Substitutions in a minibinder against a Pseudomonadota transcriptional regulator

The target is a transcriptional regulator from Pseudomonadota, or possibly one domain of it: MKQSEAILRLNAWDLKGHYIFQHRDLKKIFHEDTERNLNETLKRLVKNQILERVARGIYLYTLSKDRFSANTLEIIAKTLRRGEYSYVSLESALSEYGAISQIPVDRLTVMTTGRKGEYKTRYGVIEFTHTKKSVPDIIDSIRSVGRPLRVATEETAIRDLKRVGRNVHLIID

The starting design is a 74-residue minibinder: SDEMIAYLKEIYGEDVEEFFADLEFDGMGEEEIFNLLKKYESMTLDDLEQAYDEFLKQHNGPPTVAAFEAFLNQ

Predicted structure:
Amino acid sequence: MKQSEAILRLNAWDLKGHYIFQHRDLKKIFHEDTERNLNETLKRLVKNQILERVARGIYLYTLSKDRFSANTLEIIAKTLRRGEYSYVSLESALSEYGAISQIPVDRLTVMTTGRKGEYKTRYGVIEFTHTKKSVPDIIDSIRSVGRPLRVATEETAIRDLKRVGRNVHLIID
Amino acid sequence: SDEMIAYLKEIYGEDVEEFFADLEFDGMGEEEIFNLLKKYESMTLDDLEQAYDEFLKQHNGPPTVAAFEAFLNQ
Repeated sequence: MKQSEAILRLNAWDLKGHYIFQHRDLKKIFHEDTERNLNETLKRLVKNQILERVARGIYLYTLSKDRFSANTLEIIAKTLRRGEYSYVSLESALSEYGAISQIPVDRLTVMTTGRKGEYKTRYGVIEFTHTKKSVPDIIDSIRSVGRPLRVATEETAIRDLKRVGRNVHLIID
Repeated sequence: SDEMIAYLKEIYGEDVEEFFADLEFDGMGEEEIFNLLKKYESMTLDDLEQAYDEFLKQHNGPPTVAAFEAFLNQ
């Protein structure tokens, strides 16, 4: 696919608020490409800095007005665990409540029903911790805040941190 | 090829196509990827993906099938 045509399509999705893509998304957007041609298109777009590969199989449209927004790291986290339940908890959530005395800079702590793991990106570090909570219990323990990820209640964030067994002495109260 | 992907989908399910594409993007050859994934068919796709993500954290420079296979055999 021609780069100019690819940019027009990526920009149209960016205007709808969608500027971070998995490979499956790009396969649909660039549907005229054969599988081989799609890989060549993606490699060219990354080489020319139109796309940035922010993690394995995840691409960011670099011309997005939202590229450096606070939402970017949360969208990456949500994409990394697509199909799972994930929420901001632990130190990140407690920092937002003012309930912890020290916070890591540029670090997002996420509880997930998916695999644990740490992902370093140029937008910050994502740390996933696995939760065995049932989905109904998760839903009762989180709230919507107008961001890509939901956030634990303060009580849940404290409980989650205690279960992980770290930085508990930093909790305020 | 389409035949390679169809074979791997029978083993790993539909999501293997994306993993295959990720390995190709990292510079691995189509035939090498196929032989690797066929050889390790006793592993789930989830376990292979997790292993690859861990391998990438340790590996300096471009990944290769040979280096990833060595990691799997540790």

All structures and outcomes here come from computational predictions assessed at the interface, not from measurements.

The first design changes the binder's Lys57 to Asn, in helix 4, where the lysine hydrogen-bonds to the backbone of target Glu118. The modelled interaction gets stronger, and this becomes the working design. Asn57 hydrogen-bonds to Glu118 and rests against target Lys120, where a neutral amide may be more welcome than another positive charge.

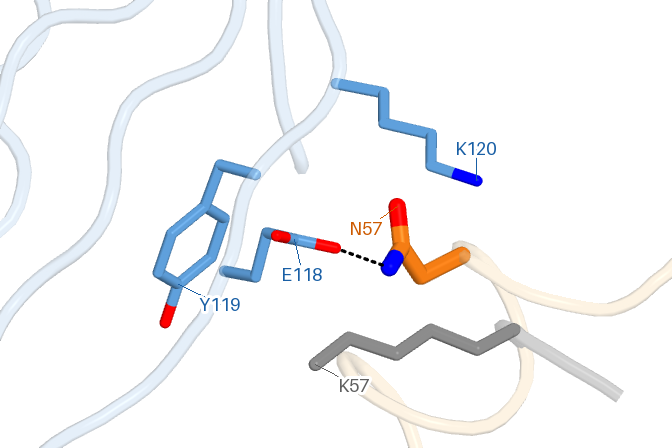
Lys57 to Asn, with the old side chain in gray, the new one in orange, and target Glu118, Tyr119 and Lys120 in blue. These views use one predicted model apiece and draw its polar contacts as dashes; some don't hold up in repeat predictions, and the text doesn't count them.

Next come Phe25 to Leu in helix 2 and Asp53 to Thr in helix 4. Phe25 sits among the target's Leu42, Lys43, Val46, Arg53 and Tyr59, while binder Asp53 salt-bridges to target Arg56 and contacts Tyr119. The predicted interaction is much weaker, and the pair is dropped. No reliable pose emerges, and this design cannot separate the two effects.

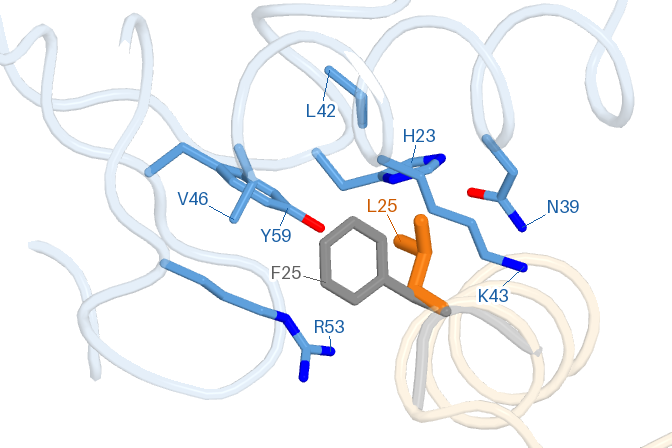
Phe25 to Leu, overlaid on the earlier pose, with target Leu42, Lys43, Val46, Arg53 and Tyr59.

Glu18 to Asn replaces a helix 2 residue that lies against target His23 and pairs with Arg24. This weakens the modelled interaction. Asn18 holds no steady contact with the target, suggesting that asparagine fits this spot poorly.

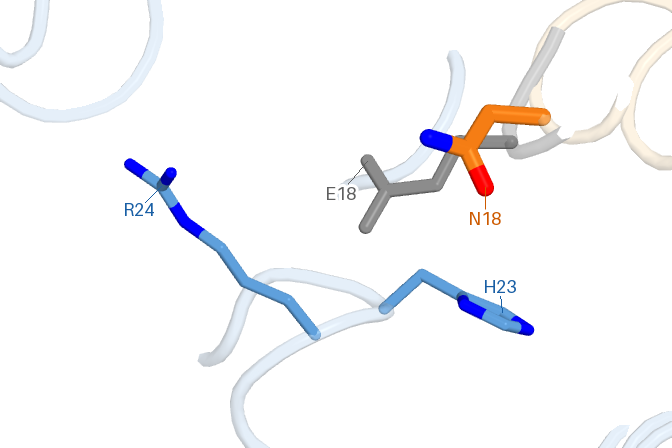
Glu18 to Asn beside target His23 and Arg24.

Another design combines Glu17 to Asn with Phe25 to Leu, both in helix 2. Glu17 lies near the like-charged target Glu35, and Phe25 occupies the patch around target Val46 and Tyr59. The computed interaction strengthens, and both substitutions join the working design. Asn17 hydrogen-bonds to target Glu35 and Asn39, while Leu25 keeps the phenylalanine's partners except Leu42. Helix 1 also engages, its Asp2 reaching target Arg36 and its Ile5 and Lys9 reaching Glu35. Trading repulsion for hydrogen bonds plausibly helps, though this comparison credits only the pair.

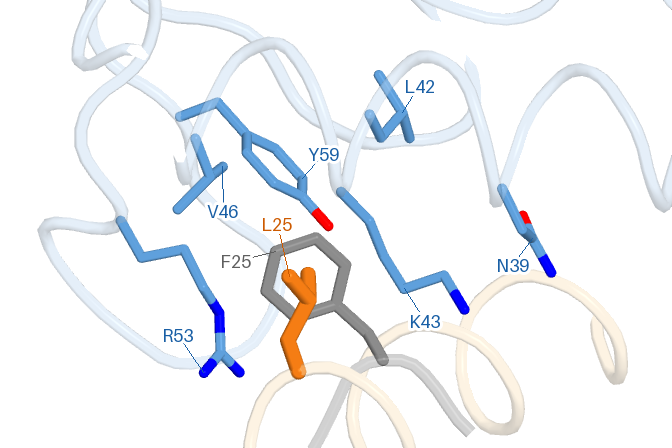
Phe25 to Leu among target Leu42, Lys43, Val46, Arg53 and Tyr59.

Asp26 to Glu lengthens a helix 2 side chain that forms a salt bridge with target Arg53. The modelled interaction comes out weaker. The bridge survives, but binder Asp2 and Ile5 lose their contacts, so accommodating the extra methylene may shift the binder.

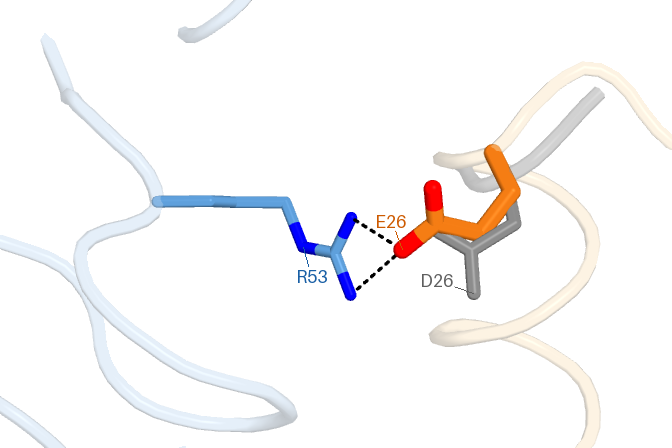
Asp26 to Glu beside target Arg53.

Asn17 to Glu restores the original residue where the amide hydrogen-bonds to target Glu35 and Asn39. The predicted interaction weakens sharply. Glu17 still touches Glu35, acid against acid, but the hydrogen bonds go, along with the contacts helix 1 had gained. Since Leu25 stays, this isolates the value of Asn17, probably as a neutral partner for the target's carboxylate.

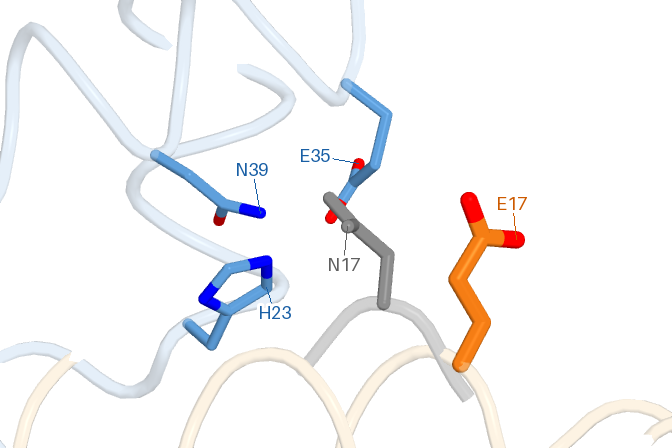
Asn17 to Glu with target His23, Glu35 and Asn39.

Phe19 to Val alters a helix 2 residue that only grazes target Arg56. The result is a far weaker modelled interaction, with no dependable placement of the binder. So slight a contact does not explain the loss; perhaps the ring supports the binder's own fold, or the β-branched valine disfavors the helix.

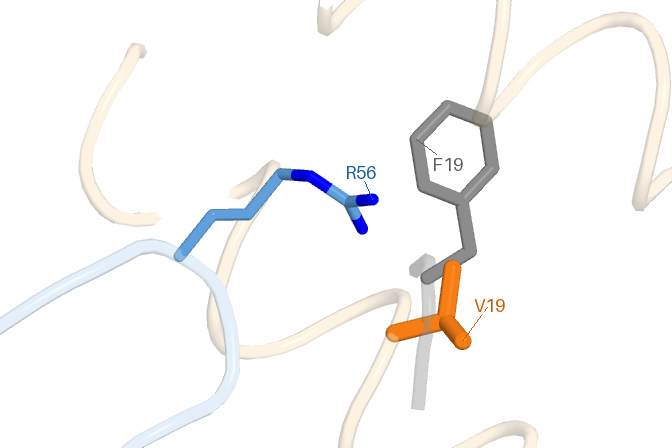
Phe19 to Val, overlaid on the earlier pose, near target Arg56.

In the binder's helix 4, Asp53 to Ile replaces an acid paired with target Arg56. The computed interaction gets weaker. Ile53 finds no lasting partner, and binder Glu49 and Gln50 lose hold of target Arg56 and Arg115, respectively. This basic surface probably prefers a carboxylate to a hydrocarbon.

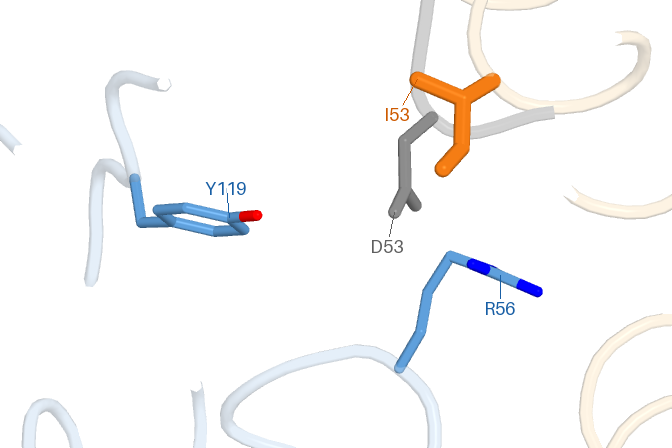
Asp53 to Ile with target Arg56 and Tyr119.

Asp2 to Tyr changes the start of helix 1, where the aspartate hydrogen-bonds to the backbone of target Arg36. The interaction is predicted to weaken. Tyr2 merely brushes Arg36, and binder Ile5 and Asn17 lose contacts with target Glu35. The bulky ring seems a poor stand-in for a carboxylate at that backbone.

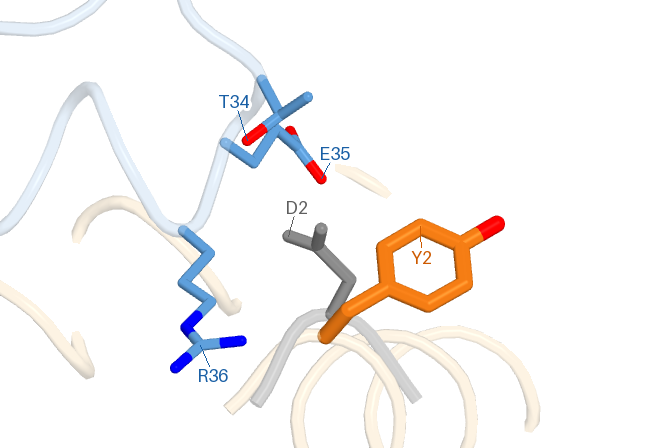
Asp2 to Tyr near target Thr34, Glu35 and Arg36.

Lys9 to Asn and Leu25 to Glu are made together. Lys9, in helix 1, salt-bridges to target Glu35, and Leu25 nestles among target Lys43, Val46, Arg53 and Tyr59. The modelled interaction becomes much weaker, and the pose is too uncertain to read. Putting a charge on a greasy patch and removing a salt bridge could each contribute.

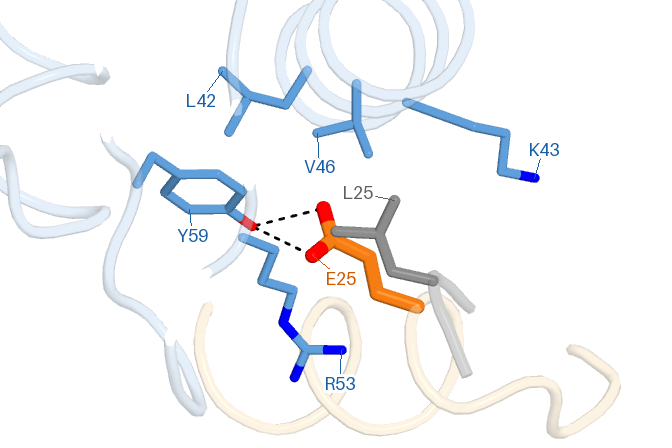
Leu25 to Glu with target Leu42, Lys43, Val46, Arg53 and Tyr59.

Leu25 to Ala, on its own, trims the side chain in that same patch. This greatly weakens the predicted interaction. Ala25 reaches only target Arg53, and binder Asp2 and Ile5 disengage. A methyl group is apparently too small for a surface that leucine or phenylalanine can cover.

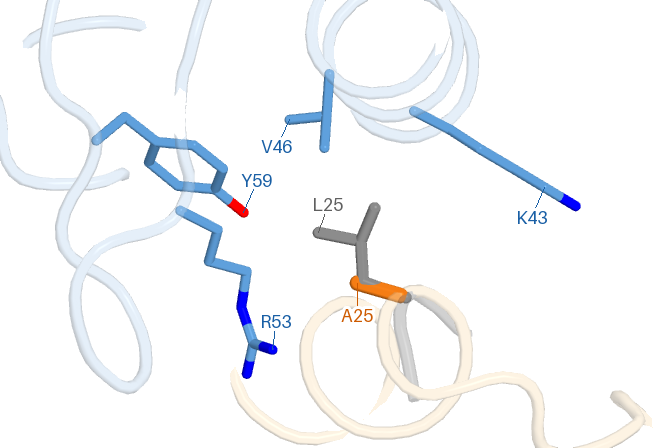
Leu25 to Ala among target Lys43, Val46, Arg53 and Tyr59.

Glu18 to Ser shortens a residue that now leans on target His23 without its earlier salt bridge. The modelled interaction grows stronger, and Ser18 enters the working design. Serine keeps the His23 contact, while neighboring Asn17 gains one too, plus a hydrogen bond from its backbone to target Asn39. The small side chain may let helix 2 settle closer.

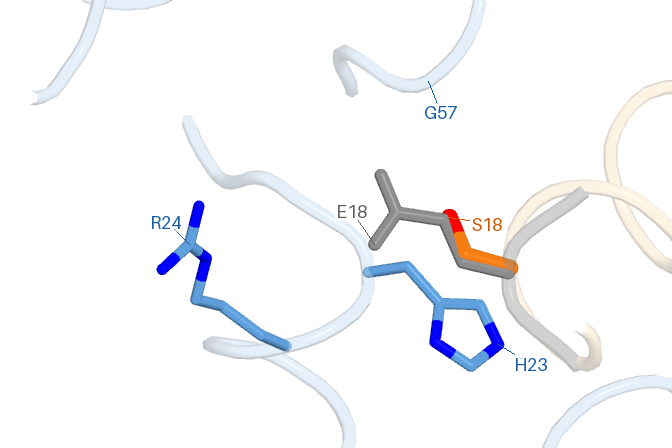
Glu18 to Ser with target His23, Arg24 and Gly57.

Ser18 to Asn then puts an amide where the serine meets target His23. A much weaker computed interaction follows. Asn18 still touches His23, but binder Asp2 and Ile5 lose their contacts. The local contact does not explain the size of the drop, though branching near the backbone might disturb how the binder sits.

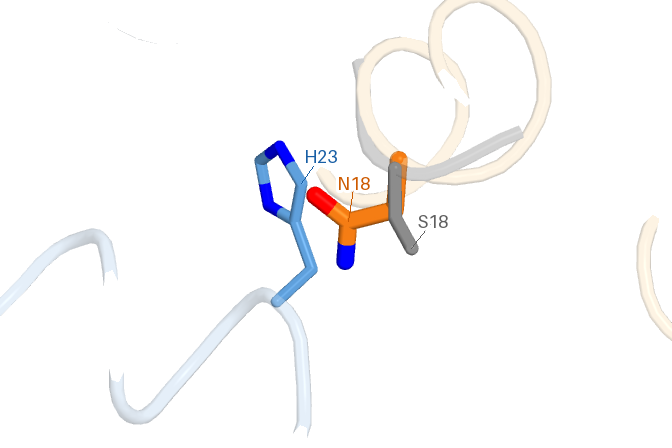
Ser18 to Asn beside target His23.

Asp2 to Glu extends the acid that hydrogen-bonds to the backbone of target Arg36. The modelled interaction is essentially unchanged, and the working design keeps Asp2. Glu2 preserves that bond, lies against target Thr34 and Arg36, and hydrogen-bonds to Thr34. Either acid seems to serve, with no evident benefit from the added contacts.

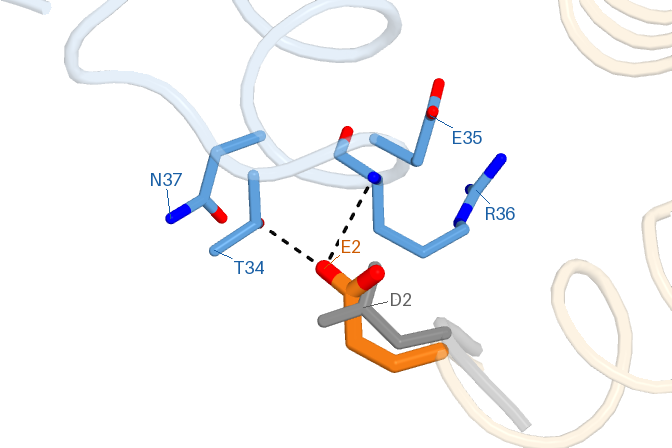
Asp2 to Glu with target Thr34, Glu35, Arg36 and Asn37.

Ser18 to Asp brings a charge to the serine's contact with target His23. The predicted interaction is weaker. Asp18 retains His23 and gains a salt bridge to target Lys27, yet binder Asp2 and Ile5 again let go. Aspartate is shaped like asparagine, suggesting that fit matters more than charge here.

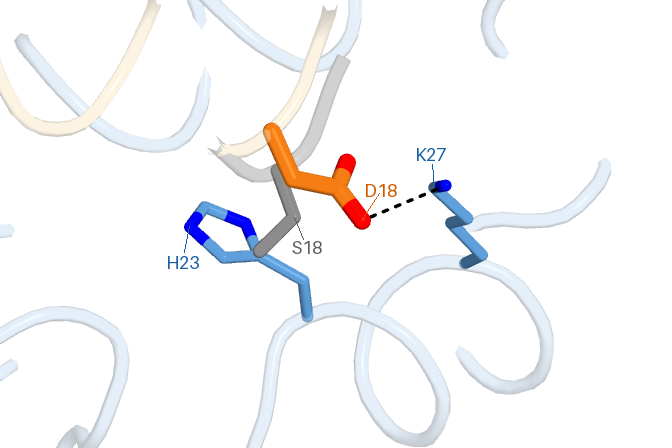
Ser18 to Asp near target His23 and Lys27.

Asn17 to Glu is tried with Ser18 present, the asparagine now touching target His23 and hydrogen-bonding to Glu35 and Asn39. The modelled interaction weakens greatly. Glu17 lies against Glu35 without those hydrogen bonds, and binder Leu25 slips off target Val46. Repulsion between the acids is again a likely cause.

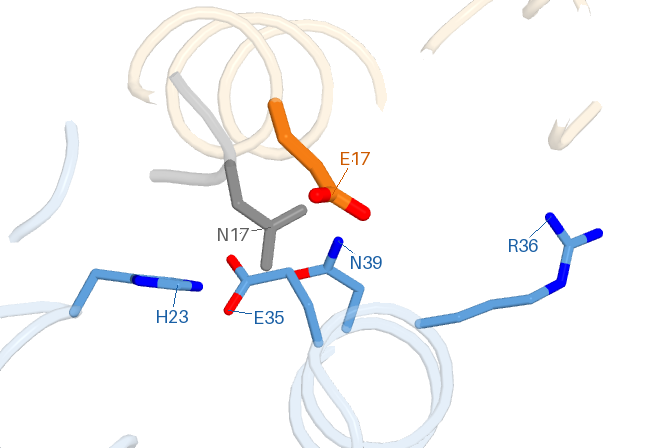
Asn17 to Glu with target His23, Glu35, Arg36 and Asn39.

Glu24 to Gln neutralizes a helix 2 residue that salt-bridges to target Lys43 but also lies near target Glu40. The computed interaction loses strength. Gln24 only skims target Asn39, Glu40 and Lys43, and binder Asp22 and Tyr52 lose contacts with target Arg56. The salt bridge appears to outweigh the nearby repulsion.

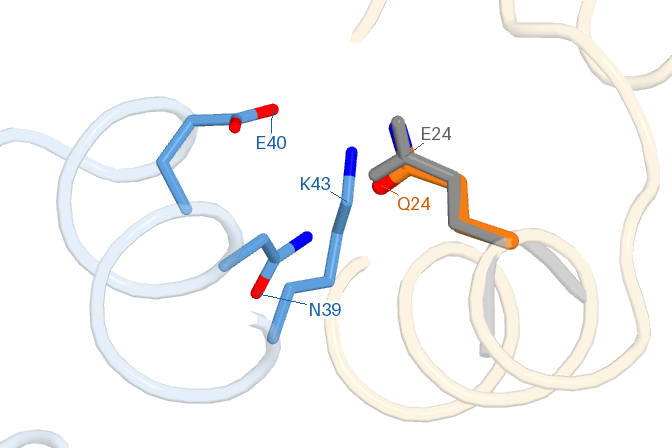
Glu24 to Gln near target Asn39, Glu40 and Lys43.

The best design overall carries Glu17 to Asn, Glu18 to Ser, Phe25 to Leu and Lys57 to Asn. Its modelled interaction is far stronger than that of the starting design, and its interface is predicted with confidence.

Its sequence is: SDEMIAYLKEIYGEDVNSFFADLELDGMGEEEIFNLLKKYESMTLDDLEQAYDEFLNQHNGPPTVAAFEAFLNQ

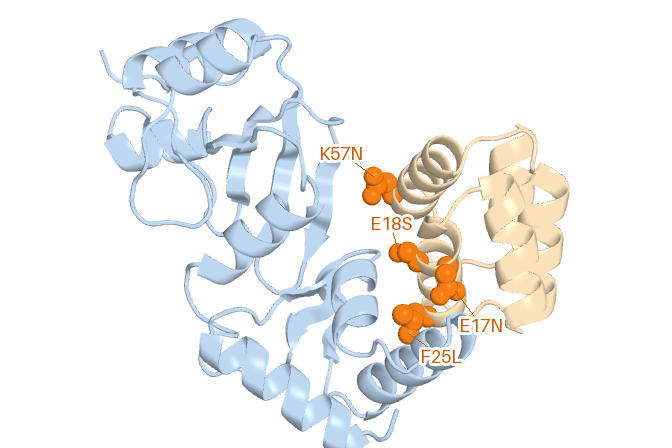
The final complex, with the target in pale blue, the binder in pale orange and the side chains that differ from the start as orange spheres.

Against this target, the predictions favor an interface centered on binder helix 2. Position 17 does best with a neutral amide that hydrogen-bonds to target Glu35 and Asn39, and position 18 with a small serine against His23. Position 25 calls for a substantial hydrophobic side chain over target Val46 and Tyr59, although leucine is never shown on its own to beat phenylalanine.

Around that center, the predictions favor binder acids facing target bases: Glu24 with Lys43, Asp26 with Arg53, and Asp22, Glu49 and Asp53 with Arg56. They also favor the binder's Asn57 over lysine, keeping Phe19, and either acid at position 2, with Ile5 and Lys9 meeting target Glu35. They disfavor glutamate at 17, asparagine or aspartate at 18, valine at 19, alanine at 25, a longer acid at 26, and the uncharged replacements tried at 2, 24 and 53.